# Design review: a minibinder against an antibiotic biosynthesis monooxygenase family protein

The target was an antibiotic biosynthesis monooxygenase family protein from uncultured Cohaesibacter sp.

Target sequence: MKRRMKRARSKTPGRPASRHSVKQNGDKTMYVAMNRFLVKKGFEEAFESIWANRESKLTDMDGFLHFDLLKGDETEDGYVLYASHAIWRDEDSFTGWTKSAQFRESHARVKPTVEYKGRPNLELFTAVEGLSIKNWDA

Starting binder: NSKLWLIFVKIIISAGGGSIAEVFQAVVEYAEENGLSDDDFEELLDLLEDFYDDPDLARRLRRAARRRR

Here is the predicted structure of the unmutated complex.
Amino acid sequence: MKRRMKRARSKTPGRPASRHSVKQNGDKTMYVAMNRFLVKKGFEEAFESIWANRESKLTDMDGFLHFDLLKGDETEDGYVLYASHAIWRDEDSFTGWTKSAQFRESHARVKPTVEYKGRPNLELFTAVEGLSIKNWDA
Amino acid sequence: NSKLWLIFVKIIISAGGGSIAEVFQAVVEYAEENGLSDDDFEELLDLLEDFYDDPDLARRLRRAARRRR
């Protein structure tokens, strides 16, 4: 169903600016997705390969800002902690990605066998207004 | 329902690299472990069918699971 138009359009985007035209609407609520994995020792290379070649698919997504796959310590019972860490401009950008063809294609394909302990736990965070420090141009 | 969508996304992220049957099983296990209502479980199955573009997927996988008994 063709969706009804967005709410009343602000005259701000694309309009020639006055001396005080800076707009900051979406950036104050950056959205962070983290997912943690306990990977059985010996499966690290297979696990890490799952994440290869995702950069081009993510950089095409509106509102995608940053991604890291983080590797942590080995547990006493023989697992390696990993975390995916993604930063989105806002919650709507993240949600748009989860509904995209890019998300479907990357997550519906067969992946190498990896042995895990437990299940990944997707954790989602909104940046606390006024407490973000950014240095992306450095 | 945005809550169920996020649950579905979590399942897809953790199990989406396996076979469709493995993803289906992950949905079933989640529903049992968390005591989802029948309505919520059916909604998760609808999301699964939409994700794989297969409107009869859940019915076929339920039938296959019963035969393995």

However plausible, all structures and binding effects here were computed, not measured.

## Round 1

The variant carrying p.Trp5Ile, p.Gly16Asn, p.Glu33Tyr and p.Phe51Ile was predicted to be far less able to bind, so the starting design remained the incumbent. Originally, Trp5 had hydrogen-bonded to target Thr98, Glu33 had paired with target Arg119, and Phe51 had rested against target Phe103, Arg104 and Ala108. The variant could not be placed reliably, leaving the cause unresolved.

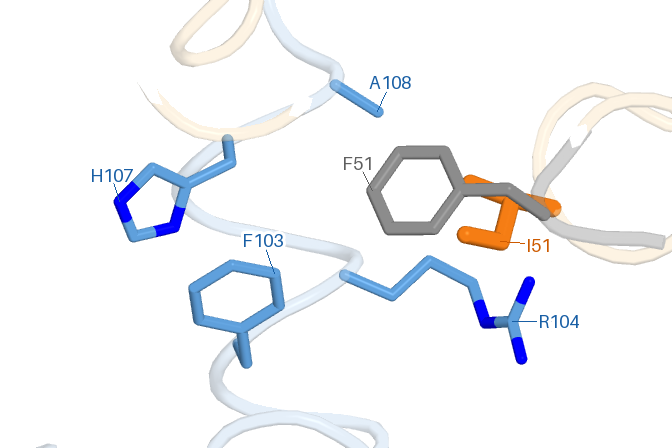
Binder p.Phe51Ile, overlaid on the earlier pose, near target Phe103, Arg104, His107 and Ala108, with the old side chain gray, the new one orange and target residues blue. Throughout, dashed lines are the polar contacts of just the one model drawn; a bond that most other predictions lack is treated as absent in the text.

## Round 2

For p.Gly16Asp with p.Glu22Leu, the predicted call was better binding, and both were carried forward. In the loop after binder helix 1, Gly16 had only grazed target Lys111; aspartate formed salt bridges with it and Arg54. In helix 2, leucine replaced an unengaged glutamate and lay against target Arg119 and Pro120. Either charge pairing or nonpolar packing could have supplied the gain.

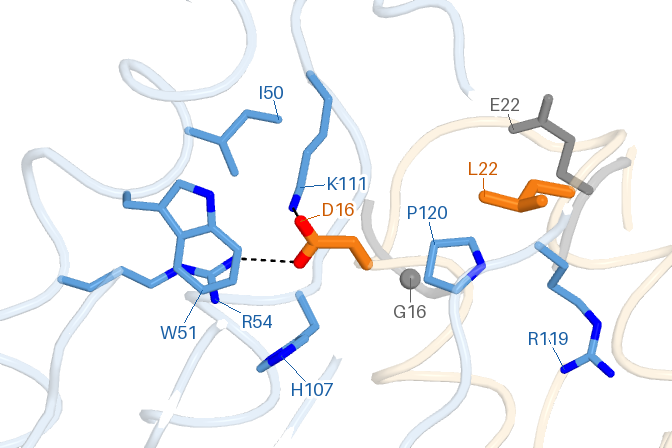
Binder p.Gly16Asp and p.Glu22Leu, with the old binder overlaid on the new pose, near target Arg54, Lys111, Arg119 and Pro120.

## Round 3

Once p.Leu6Met, p.Glu29Asp, p.Phe51Asn and p.Tyr52Ile were introduced, the modelled binder became weaker, and the incumbent stayed. Asp29 preserved the salt bridge to target Arg119, while Met6 only brushed the target and Ile52 made no lasting contact. In helix 3, Asn51 lost phenylalanine's packing against target Phe103 and His107, and the backbone hydrogen bonds from binder positions 50 and 51 to target Arg104 disappeared. A small polar group probably covered this aromatic patch poorly.

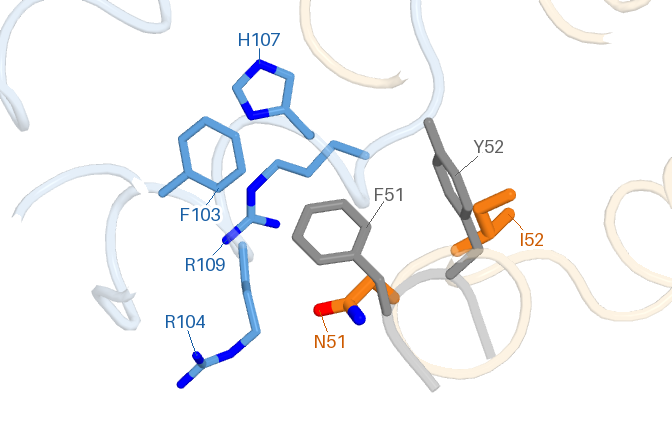
Binder p.Phe51Asn and p.Tyr52Ile near target Phe103, Arg104 and His107.

## Round 4

With p.Glu29Val and p.Phe51Leu, predicted binding got worse, and neither was kept. Val29 still touched target Arg119 but could not pair with its charge. Leu51 reached target Arg104 without reaching Phe103 or His107, suggesting that hydrophobicity alone did not replace the ring.

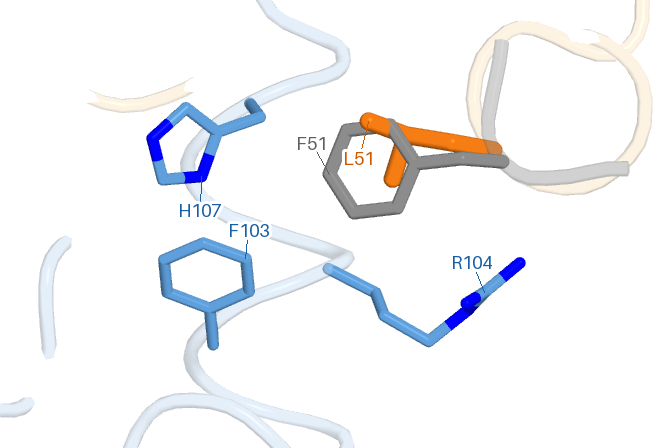
Binder p.Phe51Leu beside target Phe103, Arg104 and His107.

## Round 5

Together, p.Ser14Phe, p.Ile20Arg, p.Gln25Tyr and p.Tyr30Asn rendered the binder less potent in the prediction and were dropped. Phe14 traded serine's hydrogen bond to the target Pro120 backbone for packing on Arg119 and Pro120. Asn30 lost tyrosine's hydrogen bonds to target Arg119 and Asn121, while positions 20 and 25 contributed little before or after. The added packing may not have repaid the lost polar contacts.

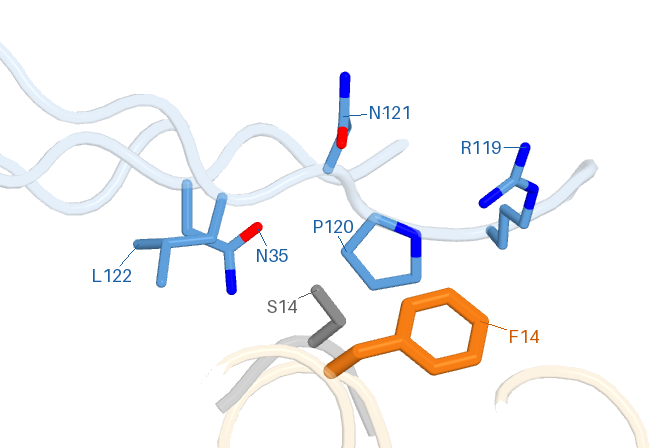
Binder p.Ser14Phe near target Arg119, Pro120, Asn121 and Leu122.

## Round 6

Given p.Val9Trp and p.Phe51Gln, the binder was expected to bind far worse, so the incumbent held. Trp9 added target Phe103 to valine's contacts with Phe94 and Thr98, but binder Trp5 lost its hydrogen bond to Thr98, possibly through crowding. Gln51 hydrogen-bonded to the target backbone at Arg104 and His107 while giving up packing on Phe103 and His107.

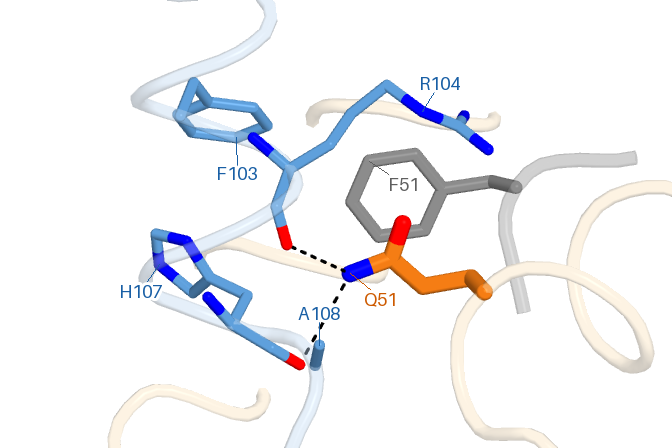
Binder p.Phe51Gln near target Phe103, Arg104, His107 and Ala108.

## Round 7

The p.Tyr30His, p.Asp50Leu, p.Phe51Ala and p.Asp54Glu variant was predicted to be much less able to bind and was set aside. Ala51 left the target's Phe103 and His107 patch uncovered, and neither it nor Leu50 retained a hydrogen bond to target Arg104. His30 scarcely reached target Arg119, and binder position 54 stayed unengaged. Loss of the helix 3 anchor was a plausible cause.

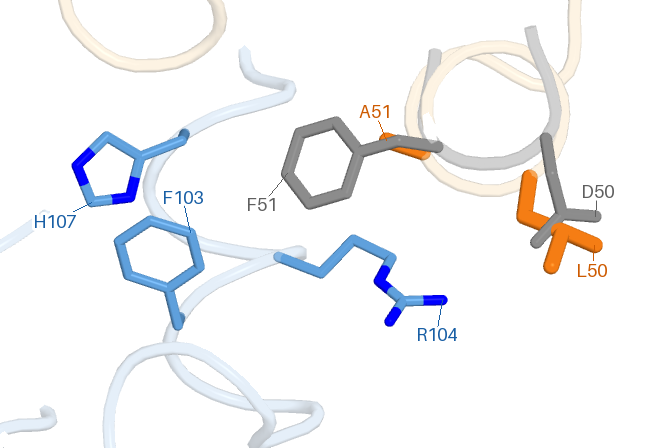
Binder p.Phe51Ala and p.Asp50Leu near target Phe103, Arg104 and His107.

## Round 8

For p.Ile13Met with p.Tyr30Glu, the computed call was little difference, and the incumbent remained. In helix 1, Met13 kept isoleucine's backbone hydrogen bond to target Asn35 and its packing on Phe103 and Leu122, but lost Trp97. Glu30 formed a salt bridge with target Arg119 as binder Glu33 lost its own, perhaps an even exchange.

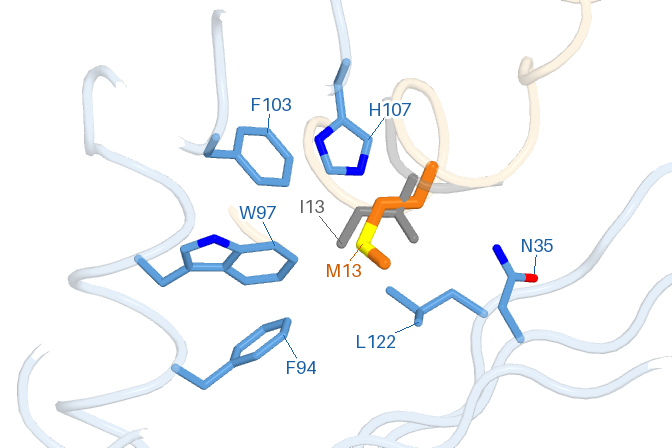
Binder p.Ile13Met among target Asn35, Trp97, Phe103 and Leu122.

## Round 9

After p.Ile13Met and p.Gly18Ser were introduced, the modelled binder was neither clearly tighter nor weaker, and the pair was not adopted. Met13 repeated its previous contacts, and Ser18, like glycine, only skimmed the target around Lys111. Methionine thus appeared tolerated, with no evident benefit by itself.

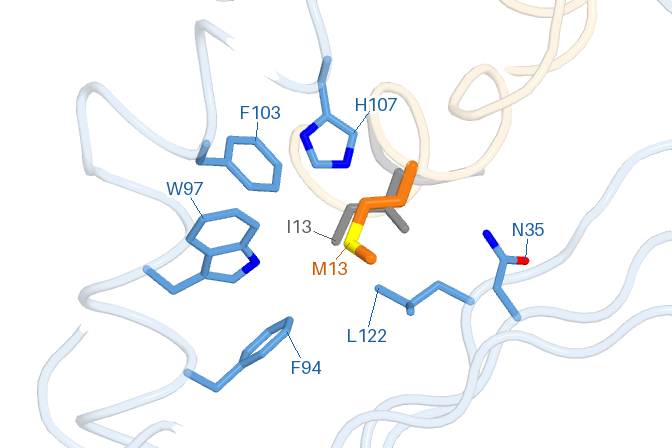
Binder p.Ile13Met near target Phe94, Trp97, Phe103 and Leu122.

## Round 10

When it came to p.Ile12Leu and p.Asp54Asn, predicted binding worsened, and both were discarded. Isoleucine in helix 1 had packed on target Phe103 and His107, whereas leucine kept only Phe103. Binder Asp16 also lost its salt bridge to target Arg54. Since binder position 54 made no lasting contact either way, leucine's different branching was the likelier cause.

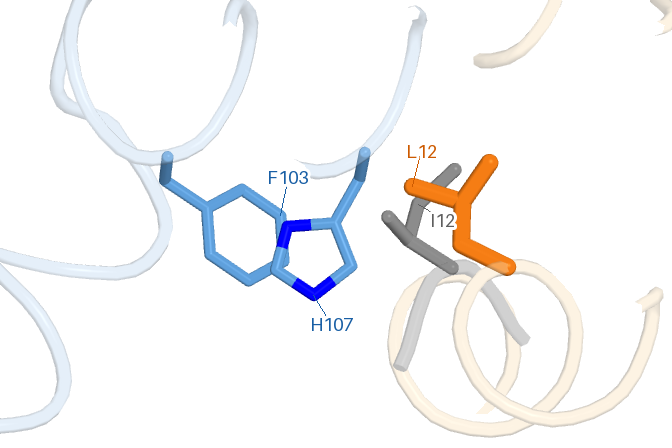
Binder p.Ile12Leu beside target Phe103 and His107.

## Round 11

The combination of p.Ile13Met, p.Ser14Glu, p.Ala15Ser and p.Asp40Glu rendered the binder far more potent in the prediction and became the incumbent. Where serine had hydrogen-bonded to the target Pro120 backbone, Glu14 stretched along Pro120, Asn121 and Leu122, hydrogen-bonded to the Leu122 backbone and paired with Arg119. Met13 now packed on target Phe94 and Trp97 as well as Phe103 and Leu122. Ser15 and Glu40 made no sustained contact. The earlier neutral methionine variants pointed toward Glu14, perhaps cooperating with Met13, but it was never isolated.

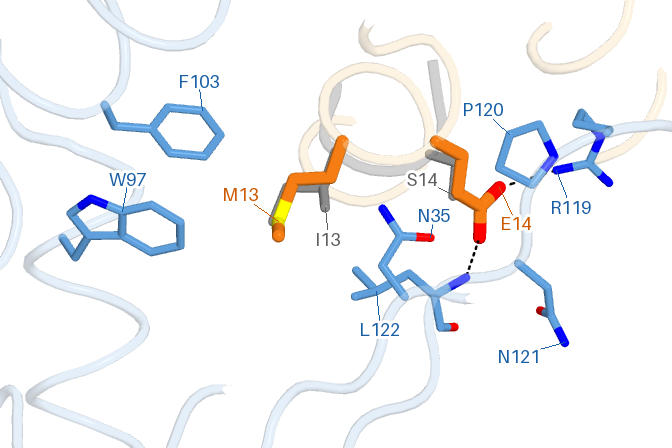
Binder p.Ile13Met and p.Ser14Glu near target Trp97, Phe103, Arg119, Pro120 and Leu122.

## Round 12

Given p.Lys10Ala and p.Glu14Asp, the binder was expected to bind much worse, and neither was retained. Ala10 packed on target Leu122, which lysine had only grazed. Asp14 kept the salt bridge and backbone hydrogen bond and added a bond to target Asn35, but no longer packed on Leu122. Binder Met13 lost target Trp97, and binder Gly17 lost its backbone bond to target Val114. The shorter acid may have shifted the helix and following loop.

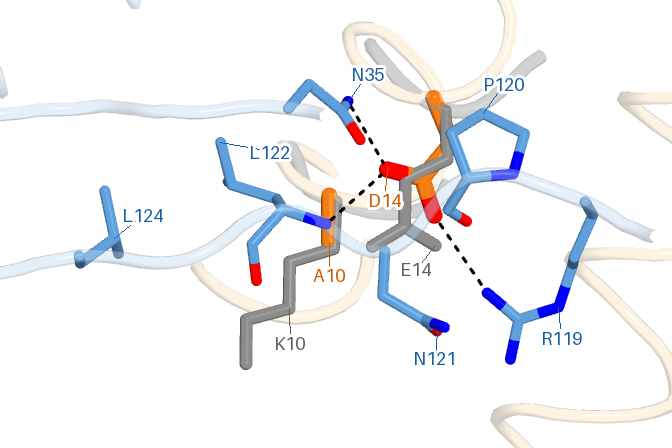
Binder p.Glu14Asp and p.Lys10Ala near target Asn35, Arg119 and Leu122.

## Round 13

The p.Leu6Gln, p.Met13Arg, p.Asp50Glu and p.Asp53Gly variant was predicted to be far less able to bind, leaving the incumbent in place. Arg13 hydrogen-bonded to target His107, but gave up Phe94 and Trp97 and brought positive charge close to target Arg54. The binder loop also lost its backbone bonds to target Val114 and Tyr116. Gln6 gained hydrogen bonds to target Tyr31 and Glu91, and contacts at positions 50 and 53 were unchanged. A cation in a largely nonpolar pocket was the leading suspect.

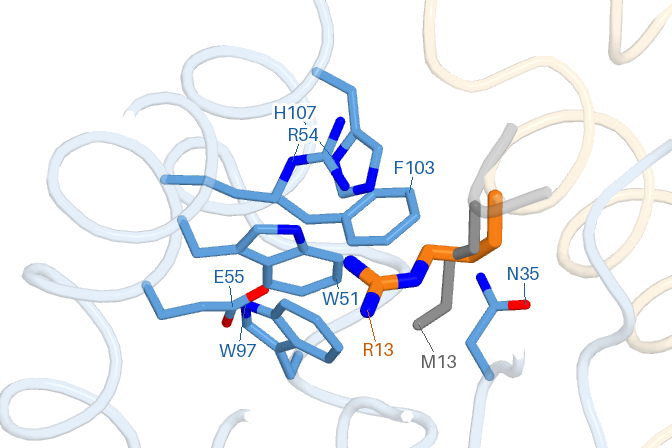
Binder p.Met13Arg near target Arg54, Trp97, Phe103 and His107.

## Round 14

For p.Leu6Lys, p.Asp16Glu, p.Tyr30Glu and p.Ala65Val, the predicted call was essentially no change, so none advanced. Glu16 kept the salt bridge to target Arg54 and packed on Phe37, Trp51 and His107, but lost Lys111. Lys6 paired with target Glu91 and Glu30 with target Arg119, while Val65 stayed unengaged. These new salt bridges brought no net gain, perhaps because water competes well for surface charges.

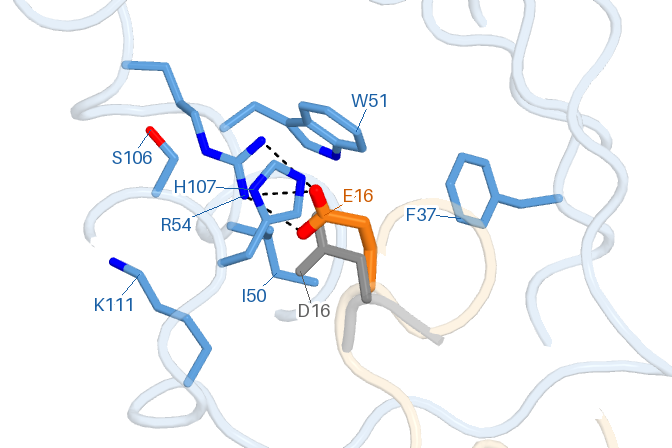
Binder p.Asp16Glu near target Phe37, Trp51, Arg54, His107 and Lys111.

## Round 15

Once p.Ala26Glu and p.Tyr30Ile were introduced, the modelled binder became weaker, and the incumbent stood. Glu26 added a salt bridge to target Arg119, while Ile30 kept tyrosine's packing there without its hydrogen bond. Binder Gly17 lost its bond to target Val114, and binder Leu22 came off target Tyr116. Extra bulk at position 26 may have displaced helix 2 and the loop.

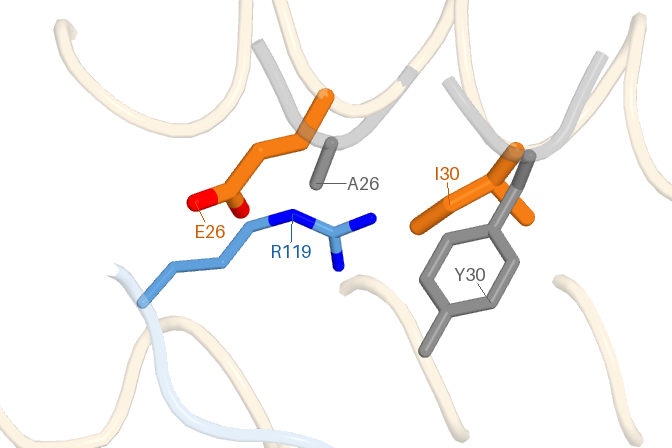
Binder p.Ala26Glu and p.Tyr30Ile beside target Arg119.

## Round 16

With p.Asn1Ser, p.Ile7Thr, p.Ile12Val and p.Tyr30Val, predicted binding got better, and all were carried forward. Val12 retained packing on target Phe103 and His107, and positions 1 and 7 remained unengaged. Val30 gave up tyrosine's contacts with target Arg119, and binder Asp16 lost target Lys111. The contacts did not explain the gain, but those lost interactions were evidently dispensable.

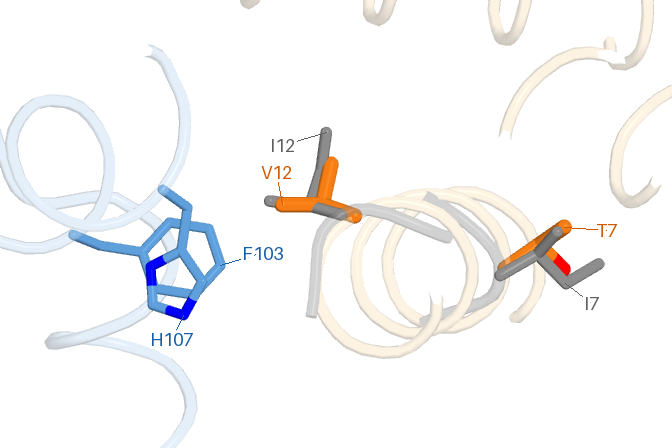
Binder p.Ile12Val and p.Ile7Thr, shown with target Phe103 and His107.

## Round 17

Together, p.Val12Thr and p.Gln25Trp rendered the binder far less potent in the prediction and were rejected. Thr12 kept target Phe103 but lost His107, while Trp25 packed on target Arg119, which glutamine had hardly reached. Binder Met13 lost target Trp97, and the loop's backbone bonds rearranged, losing target Val114. Either a hydroxyl against the aromatic patch or tryptophan's bulk could have been responsible.

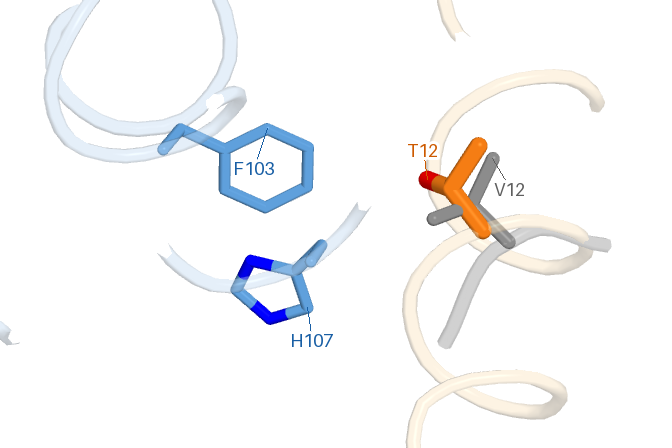
Binder p.Val12Thr beside target Phe103 and His107.

## What the predictions favored

The best design came from round 16 and included the mutations from rounds 2 and 11. It was predicted to bind far better than the start, with a confidently modelled interface.

Final binder: SSKLWLTFVKIVMESDGGSIALVFQAVVEVAEENGLSDDEFEELLDLLEDFYDDPDLARRLRRAARRRR

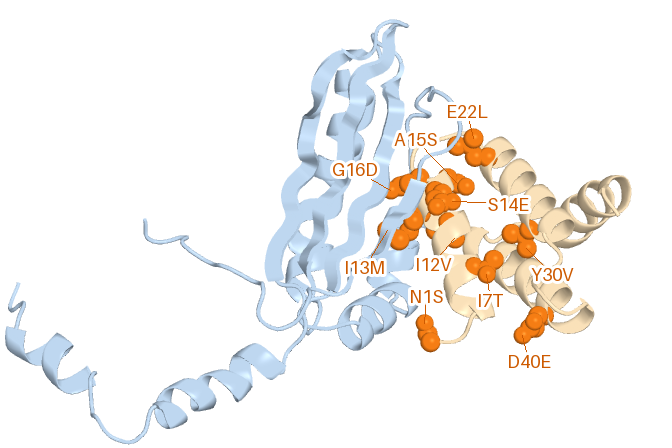
The final complex, with the target pale blue, the binder pale orange and side chains that differ from the start as orange spheres.

The predictions favored nonpolar cover for the target's aromatic surface: binder Phe51 and a β-branched, hydrophobic Val12 against Phe103 and His107, and Met13 among Phe94, Trp97, Phe103 and Leu122. Binder Trp5 and Val9 met target Thr98 alongside.

They also favored well-placed acids: binder Glu14, long enough to lie along target Pro120 to Leu122, Asp or Glu at position 16 facing target Arg54, and Glu29 facing target Arg119. Binder Leu22 and a small Ala26 packed around that arginine, while Gly17 bonded to the target Val114 backbone.

Although always tested alongside other mutations, the changes to avoid were replacing Phe51, leucine or threonine at position 12, arginine at 13, aspartate or phenylalanine at 14, and added bulk at 9, 25 or 26. Further salt bridges to target Arg119 from helix 2 brought no predicted benefit.